Side-chain changes in a minibinder against ribosomal protein uL22

A site made of strands, loops and the end of a helix poses a mixed chemical problem. A binder must cover exposed nonpolar side chains while leaving the charges and backbone groups among them with partners or access to water. The site studied here belonged to the large ribosomal subunit protein uL22 from Chloroflexota.

Target sequence: MGAEVLARAKHVPMPARKVRRVVDRIRGLKADEALELLHVLPHAAALPVAKLIRSAIANAEENFGMSRDGLYVAKIAADDGPGVMPGKGWRRRFGGRGRSRPIRKRSSHLTVVLEEKVTSD

Starting minibinder, 79 residues: SEAAYFIRNQRRSIELLEEAAEHGGYAKLAREAERRAAVLRKRVKKYEGLPRKRREARELLRRVRRLIREYRRLAREAQ

In silico complex, binder last:
């Protein structure tokens, strides 16, 4: 099997479902091609996914001596993270007797595995 | 551990270089091997306190250096 480089991004501030739309588009692509596609996609999730892939490429180049030209998105997945509570501090005043409840923001964790393929051309 | 992960990954990467050589392209493969040698040399130094991992890194470095020499020779012969 090929050599692999793993990277993770925790606490991405969006639901895993939104991230999955993006990651499903790039699974199996060359890493550089994935970055180009992510650059033009109109989804907010494209940004953290691209950042994760760039980080994994840099790790492969700097720590393993791999050429980015030979890296492929072998695995990429988004999992549900813990909910993130907005900052606390103020009870809103509404002039009435109601009380607002904190809104739990969904988060996700991303995992990417880049796999090296070496071609001779 | 990170050292064990690095060693396994580099061993597989070197195997890929050897497999790709069946199809020629030796100048490119020599450059790829040189990149791995540079990283391995740094790790031999970094693993000074880890004798087993240092020995493993040194063996991989020797293997890669042999590939560099052979692929440079084959690249010249293919011209």
């Amino acid at each position: 099997m090929g050599a692999e480089v793993l990277a993770r991004a925790k606490h991405v501030p969006m639901p895993a479902r939104k991230v999955r739309r993006v990651v499903d588009r790039i699974r199996g692509l060359k890493a550089d091609e994935a970055l180009e596609l992510l650059h033009v996609l109109p989804h907010a999730a494209a940004l953290p996914v691209a950042k994760l892939i760039r980080s994994a490429i840099a790790n492969a180049e700097e720590n393993f001596g791999m050429s980015r030209d030979g890296l492929y998105v072998a695995k990429i997945a988004a999992d549900d993270g813990p909910g993130v509570m907005p900052g606390k501090g103020w009870r809103r005043r509404f002039g009435g007797r109601g009380r607002s409840r904190p809104i739990r923001k969904r988060s996700s964790h991303l995992t990417v595995v880049l796999e090296e393929k070496v071609t001779s051309d | 551990s990170e050292a064990a992960y690095f060693i396994r990954n580099q061993r597989r990467s070197i195997e890929l270089l050897e497999e790709a050589a069946e199809h020629g392209g030796y100048a490119k493969l020599a450059r790829e091997a040189e990149r791995r040698a540079a990283v391995l040399r740094k790790r031999v130094k970094k693993y000074e306190g880890l004798p087993r991992k240092r020995r493993e890194a040194r063996e991989l470095l020797r293997r890669v250096r042999r590939l560099i020499r052979e692929y440079r020779r084959l690249a010249r012969e293919a011209q």

All structures were computed, and every statement about binding is a prediction from a modelled interface rather than a measurement. Each mutant carried two changes to the binder and was compared with the current lead, the best design up to that point. The starting design held that place first.

1. Tyr5 to Ala and His23 to Lys, both in helix 1, gave an estimated affinity lower than that of the current lead. Tyr5 had hydrogen-bonded to the backbone of target Glu4 and rested against target Phe64, while the backbone of His23 had bonded to target Ser120. The mutant could not be placed reliably on the target. Loss of the tyrosine ring and hydroxyl was a plausible cause, although neither change was tested alone.

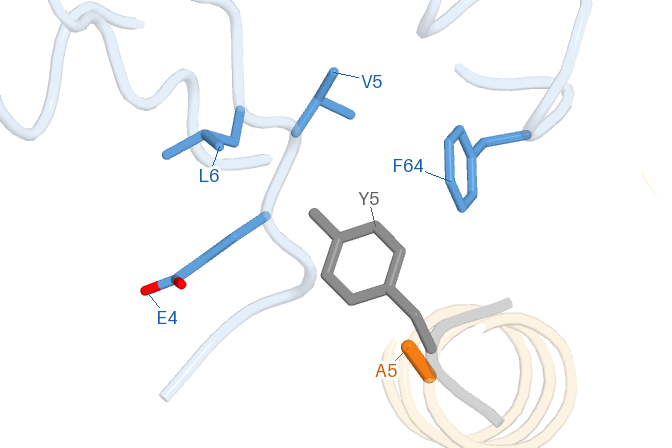
Tyr5 to Ala beside target Glu4, Leu6 and Phe64, with the old side chain gray, the new one orange and the target's residues blue. Each close-up shows one of several predicted models, with close polar atoms joined by dashes; the discussion ignores those that don't recur across predictions.

2. With Leu16 to Val in helix 1 and Arg36 to Tyr in helix 2, the design was predicted to be an inferior binder. Leu16 had lain against target Glu116 and Val118, and Arg36 had formed a salt bridge with that glutamate and a hydrogen bond to the backbone of target Gly65. No dependable arrangement emerged for the mutant. Valine has less reach than leucine and tyrosine lacks a positive charge, so either could have contributed.

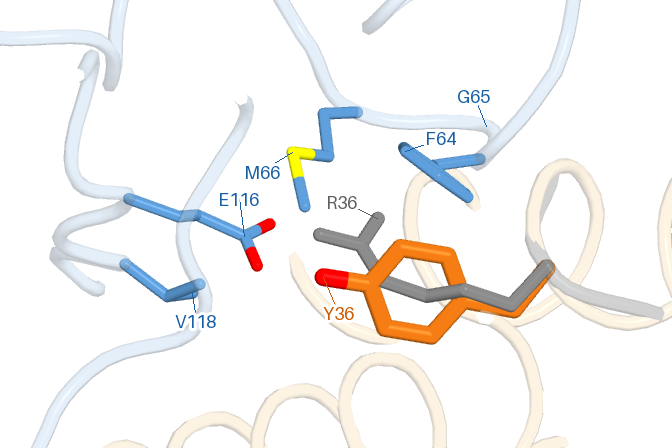
Arg36 to Tyr near target Gly65, Glu116 and Val118, with the mutant laid onto the earlier design's pose.

3. In the calculation, Gln10 to Leu in helix 1 and Lys28 to Ala in helix 2 appeared to compromise binding. Gln10 had bonded to the backbone of target Phe64, and Lys28 had hydrogen-bonded to target Thr119 and paired with target Asp121. Neither new side chain could make such polar contacts, but the mutant's position was too uncertain to show what replaced them.

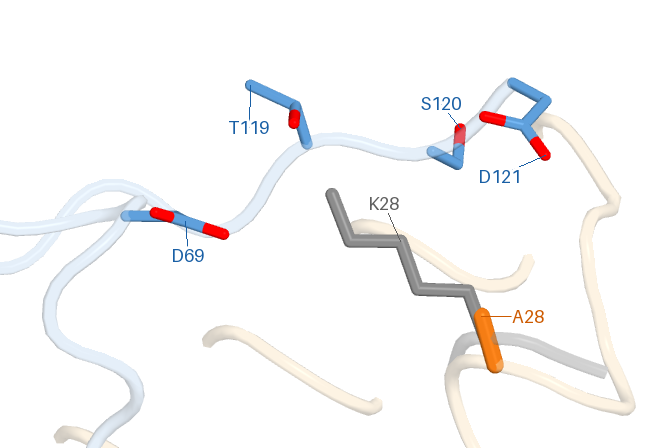
Lys28 to Ala beside target Thr119, Ser120 and Asp121.

4. Set against the current lead, Asn9 to Thr with Gln10 to Met ranked far higher for predicted binding. The two helix 1 amides had bonded to the target backbone at Glu4 and Phe64, respectively. Both replacements instead packed against target Phe64, and binder Tyr5 gained a hydrogen bond to the backbone of target Leu6. Burial of the aromatic ring probably outweighed the lost bonds, though the credit could not be divided between the changes. This mutant became the current lead.

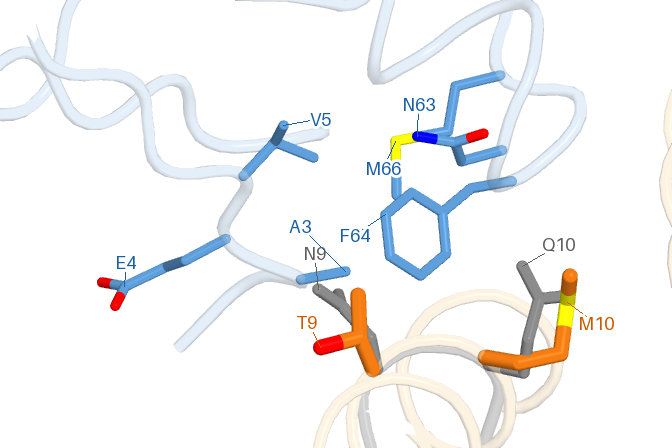
Asn9 to Thr and Gln10 to Met near target Glu4, Phe64 and Met66.

5. Introducing Arg35 to Glu and Arg36 to Lys into helix 2 was expected to make binding far weaker. Both arginines had bonded to the backbone of target Gly65, with Arg35 also reaching target Ser67 and Arg36 pairing with target Glu116. The mutant had no trustworthy placement. A carboxylate may have been poorly suited to the nearby backbone carbonyls, and lysine offers fewer hydrogen-bond donors than arginine.

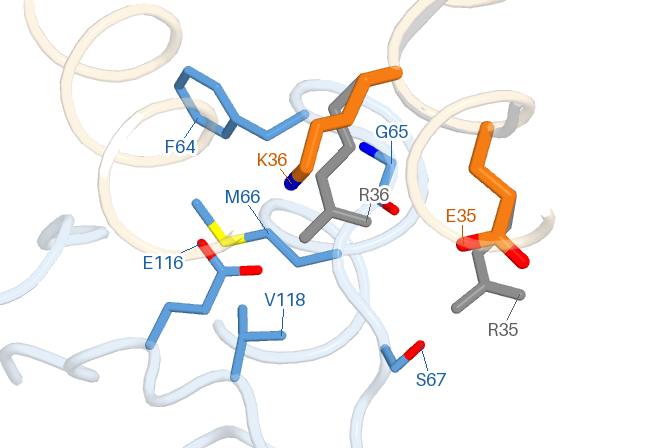
Arg35 to Glu and Arg36 to Lys near target Gly65, Ser67 and Glu116, superimposed on the earlier design's pose.

6. Arg12 to Asp with His23 to Thr, both in helix 1, was a predicted loss for binding. Asp12 stayed against target Ala3 but lost the arginine's hydrogen bond to the backbone of target Met1. Thr23 bonded to target Ser120, which the histidine had only grazed in the current lead. The shorter, oppositely charged side chain at position 12 may have cost more than this new bond returned.

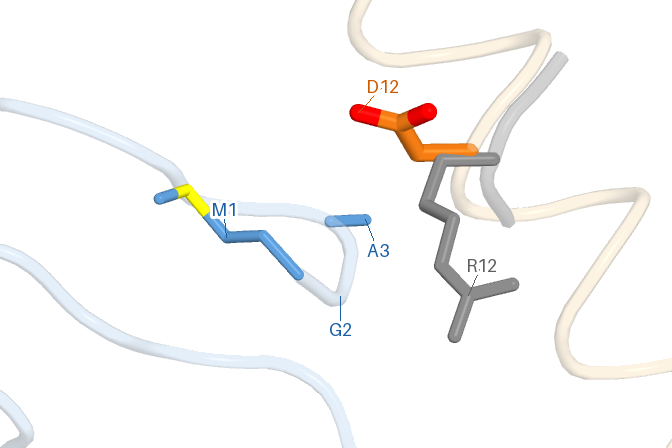
Arg12 to Asp beside target Met1, Gly2 and Ala3.

7. For Phe6 to Val in helix 1 and Val39 to Asn in helix 2, the estimated affinity was far below that of the current lead. Both positions remained in contact with target Phe64, and Asn39 exchanged the valine's packing against target Asn63 for bonds to the target backbone at Glu62 and Asn63. Binder Arg36 also settled against target Gly65. These contacts alone did not explain the drop, but one smaller and one more polar neighbour may have buried Phe64 less well.

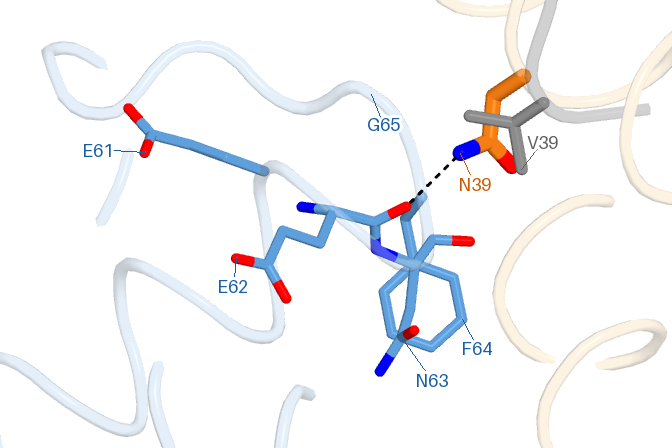
Val39 to Asn beside target Glu62, Asn63 and Phe64.

8. With Tyr5 to Thr and Ala20 to Leu installed in helix 1, the design was modelled as a much poorer binder. Thr5 made no lasting contact, whereas tyrosine had touched target Phe64 and bonded to the target backbone at Glu4 and Leu6. Leu20 met target Val118 as alanine had, and binder Arg36 gained packing against target Gly65. The missing tyrosine contacts offered the simplest explanation, although added bulk at position 20 could also have mattered.

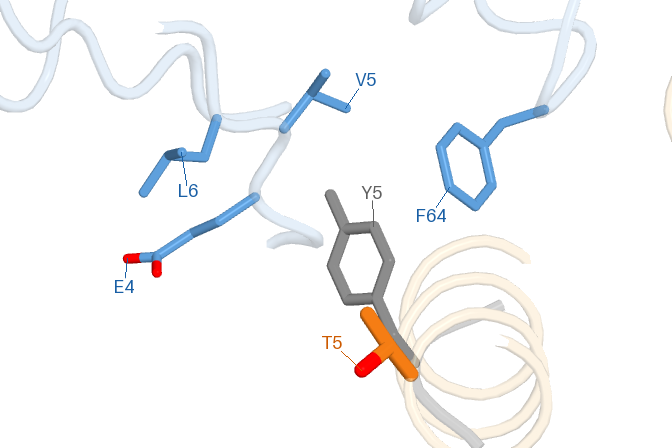
Tyr5 to Thr near target Glu4, Leu6 and Phe64.

9. As modelled, Ser13 to Met in helix 1 and Lys28 to Arg in helix 2 appeared to impair binding severely. Ser13 had hydrogen-bonded to target Glu116, while Lys28 had engaged target Asp121 and the backbone of target Thr119. The new contacts could not be assigned with confidence. Since arginine retained the charge, suspicion fell more on replacing a small hydroxyl group with a long nonpolar chain beside a carboxylate.

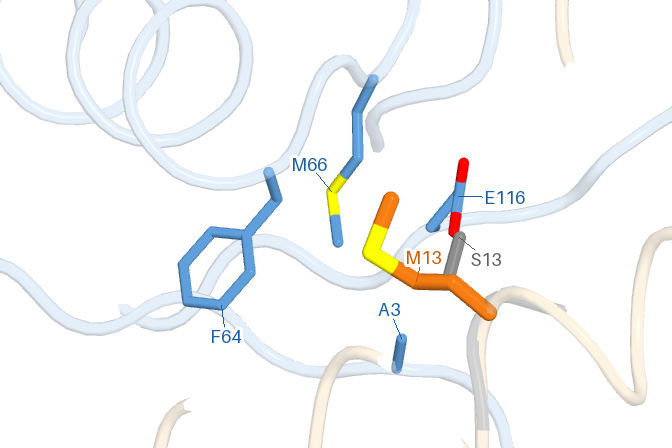
Ser13 to Met near target Met66 and Glu116, with the mutant overlaid on the earlier design's pose.

10. Compared with the current lead, Thr9 to Tyr with Arg36 to Ile ranked far lower for computed binding. Thr9 had sat against target Phe64, and Arg36 had linked target Gly65 and Glu116. No reliable complex was obtained. Isoleucine could supply neither of the arginine's polar bonds, and tyrosine may have been too large for the space that threonine occupied.

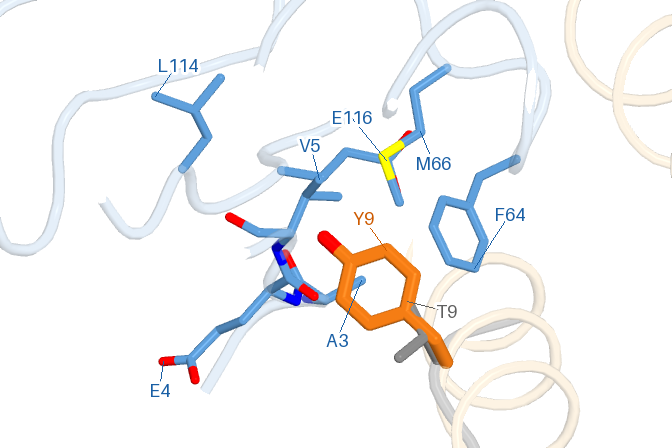
Thr9 to Tyr near target Ala3, Val5 and Phe64, shown in the earlier design's pose.

11. Adding Phe6 to Trp and His23 to Gln to helix 1 was expected to make binding tighter. Trp6 kept the aromatic contact with target Phe64 and added a hydrogen bond to the backbone of target Asn63, presumably through the indole NH that phenylalanine lacks. Gln23 turned a glancing contact with target Ser120 into a hydrogen bond. Either bond could have helped, and both changes were carried forward in the current lead.

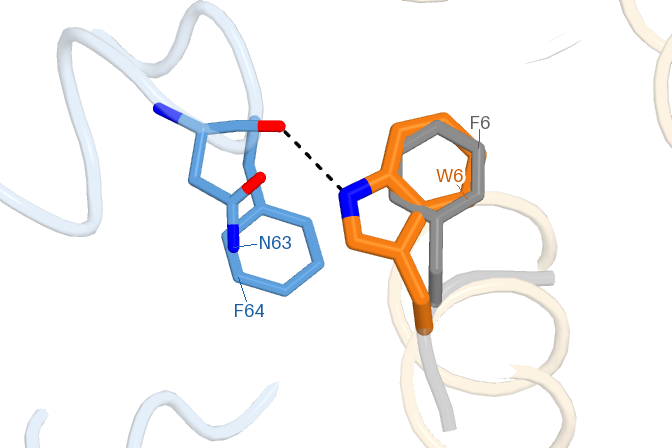
Phe6 to Trp beside target Asn63 and Phe64.

12. Leu17 to Tyr in helix 1, together with Arg36 to Lys, was a computed loss for binding. Tyr17 preserved the leucine's contact with target Val118, and binder Glu32 gained packing against target Ser67. Lys36 kept the salt bridge to target Glu116 but gave up both the hydrogen bond and the packing at target Gly65. This suggested that charge was only part of the arginine's role, although the bulkier Tyr17 could have shared the blame.

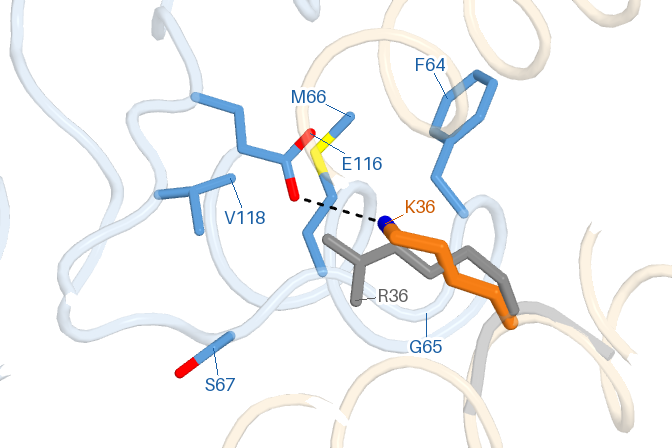
Arg36 to Lys near target Gly65, Ser67 and Glu116.

13. The affinity of the mutant with Arg12 to Tyr and Gln23 to Leu was estimated to be lower than that of the current lead. Tyr12 spread over target Met1, Gly2 and Ala3 without the bond to the Met1 backbone, and Leu23 touched target Ser120 without bonding to it. Elsewhere on the binder, Thr9 and Lys28 gained contacts, including a salt bridge from Lys28 to target Asp69, while Leu16, Leu17 and Gly24 lost contacts. Packing seemed a poor substitute for hydrogen bonds at the two ends of the target chain.

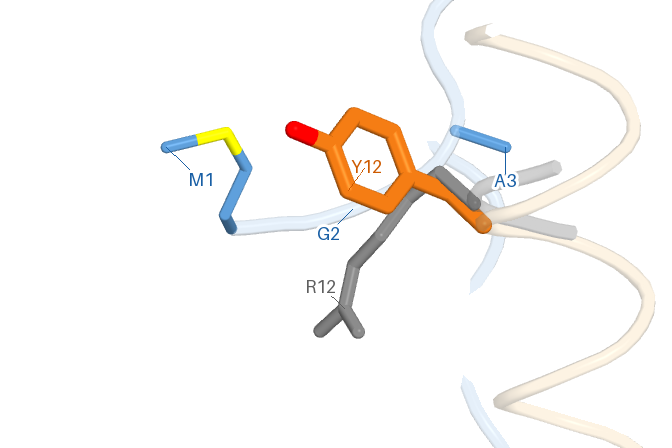
Arg12 to Tyr beside target Met1, Gly2 and Ala3.

14. With Arg12 to Asn in helix 1 and Leu29 to Asp in helix 2, the design was predicted to be a far inferior binder. Arg12 had engaged target Met1 and Ala3, and Leu29 had brushed target Val118 and Ser120, but neither replacement held a steady contact. The binder shifted, losing the bonds from its Tyr5 and Lys28 to the target backbone at Leu6 and Thr119, and the contact of its Leu16 with target Gly2. A shorter reach at position 12, or a new charge near a nonpolar patch, may have unsettled the wider interface.

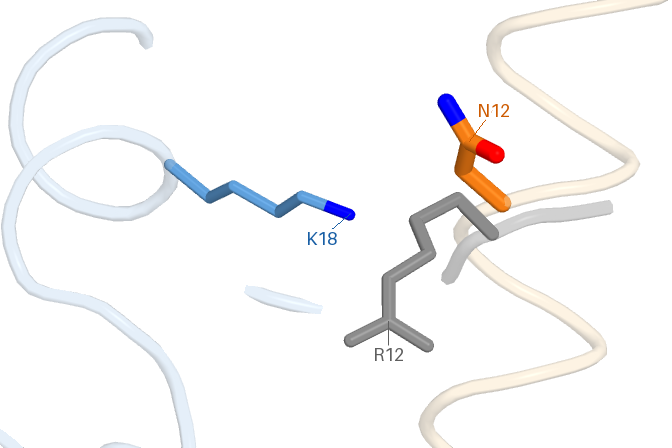
Arg12 to Asn with target Lys18 drawn and the old binder laid onto the new pose.

15. In the model, Trp6 to Phe and Ala20 to Met appeared to weaken binding greatly. Phe6 still met target Phe64 but lacked the bond to the backbone of target Asn63. Met20 retained the alanine's contact with target Val118, yet binder Leu17 lost that same partner and binder Gly24 lost its backbone bond to target Ser120. The longer side chain may have wedged this end of the helix away, an effect that could not be separated from the loss of tryptophan.

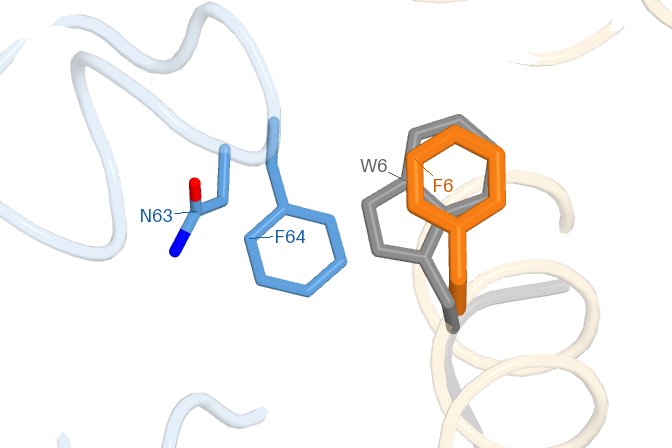
Trp6 to Phe beside target Asn63 and Phe64.

16. Relative to the current lead, Ala20 to Arg with Arg36 to Tyr ranked far lower for predicted binding. Arg20 only skimmed target Val118, where alanine had packed. Tyr36 stayed against target Gly65 but lost the backbone bond there, and a hydrogen bond replaced the salt bridge to target Glu116. Binder Leu17 and Gly24 lost the same contacts as in the preceding mutant, again hinting at crowding by position 20, and binder Lys28 released the backbone of target Thr119.

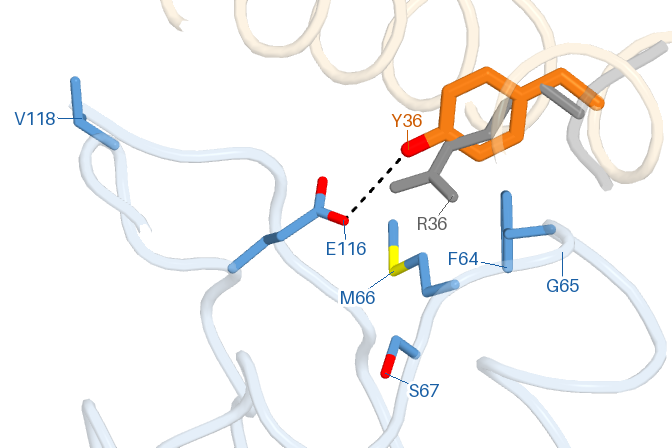
Arg36 to Tyr near target Gly65, Met66 and Glu116.

17. Introducing Leu17 to Ile and Arg35 to Lys was expected to make binding tighter. Ile17 lay against target Val118 as leucine had. Lys35 retained the packing against target Gly65 and added a hydrogen bond to target Ser67, which arginine no longer made in the current lead. Binder Ala20 and Lys28 also gained packing against target Thr119 and Asp121, respectively. Together these conservative changes may have seated the target's tail more closely, and both were kept.

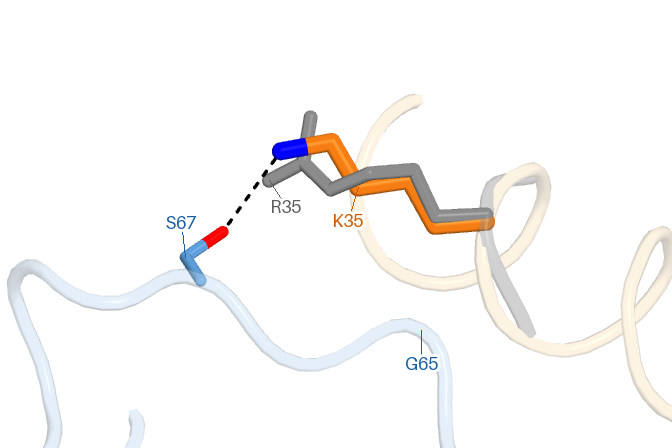
Arg35 to Lys beside target Gly65 and Ser67.

Mutant 17 was the best design overall, with a confidently modelled interface and predicted binding far better than that of the start. It combined Phe6 to Trp, Asn9 to Thr, Gln10 to Met, Leu17 to Ile, His23 to Gln and Arg35 to Lys.

Final sequence: SEAAYWIRTMRRSIELIEEAAEQGGYAKLAREAEKRAAVLRKRVKKYEGLPRKRREARELLRRVRRLIREYRRLAREAQ

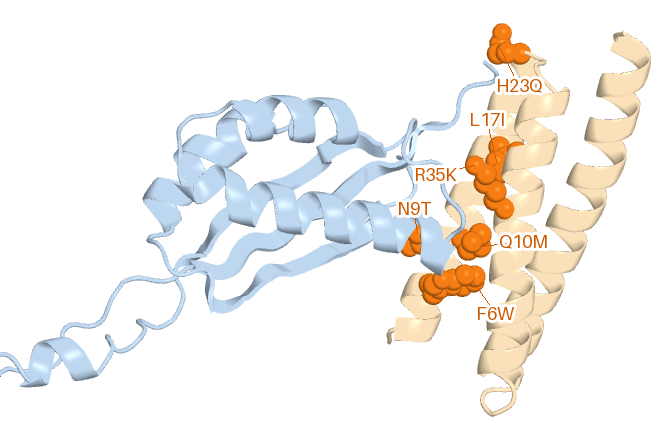
The whole final complex, with the target pale blue, the binder pale orange and the side chains that differ from the start as orange spheres.

The predictions favored a binder that enclosed target Phe64 with aromatic or largely nonpolar side chains, here Tyr5, Trp6, Met10 and Val39, together with the compact Thr9. The preferred rings at positions 5 and 6 also hydrogen-bonded to the target backbone. Around target Val118, they favored the aliphatic Leu16 and Ile17 and the small Ala20. The polar groups were best served by binder Ser13 and Arg36 at target Glu116, with Arg36 also reaching target Gly65, and by long donors at the loops: binder Arg12 for target Met1, Lys28 for target Thr119 and Lys35 for target Ser67. Binder Gln23 was retained but was not among the final contacts, so its value remained uncertain.

Because changes came in pairs, the cautions for single positions were inferences. The predictions disfavored shrinking the binder's rings at 5 and 6, adding bulk at 13 or 20, placing acids at 12, 29 or 35, and replacing Arg36, even with a side chain of the same charge.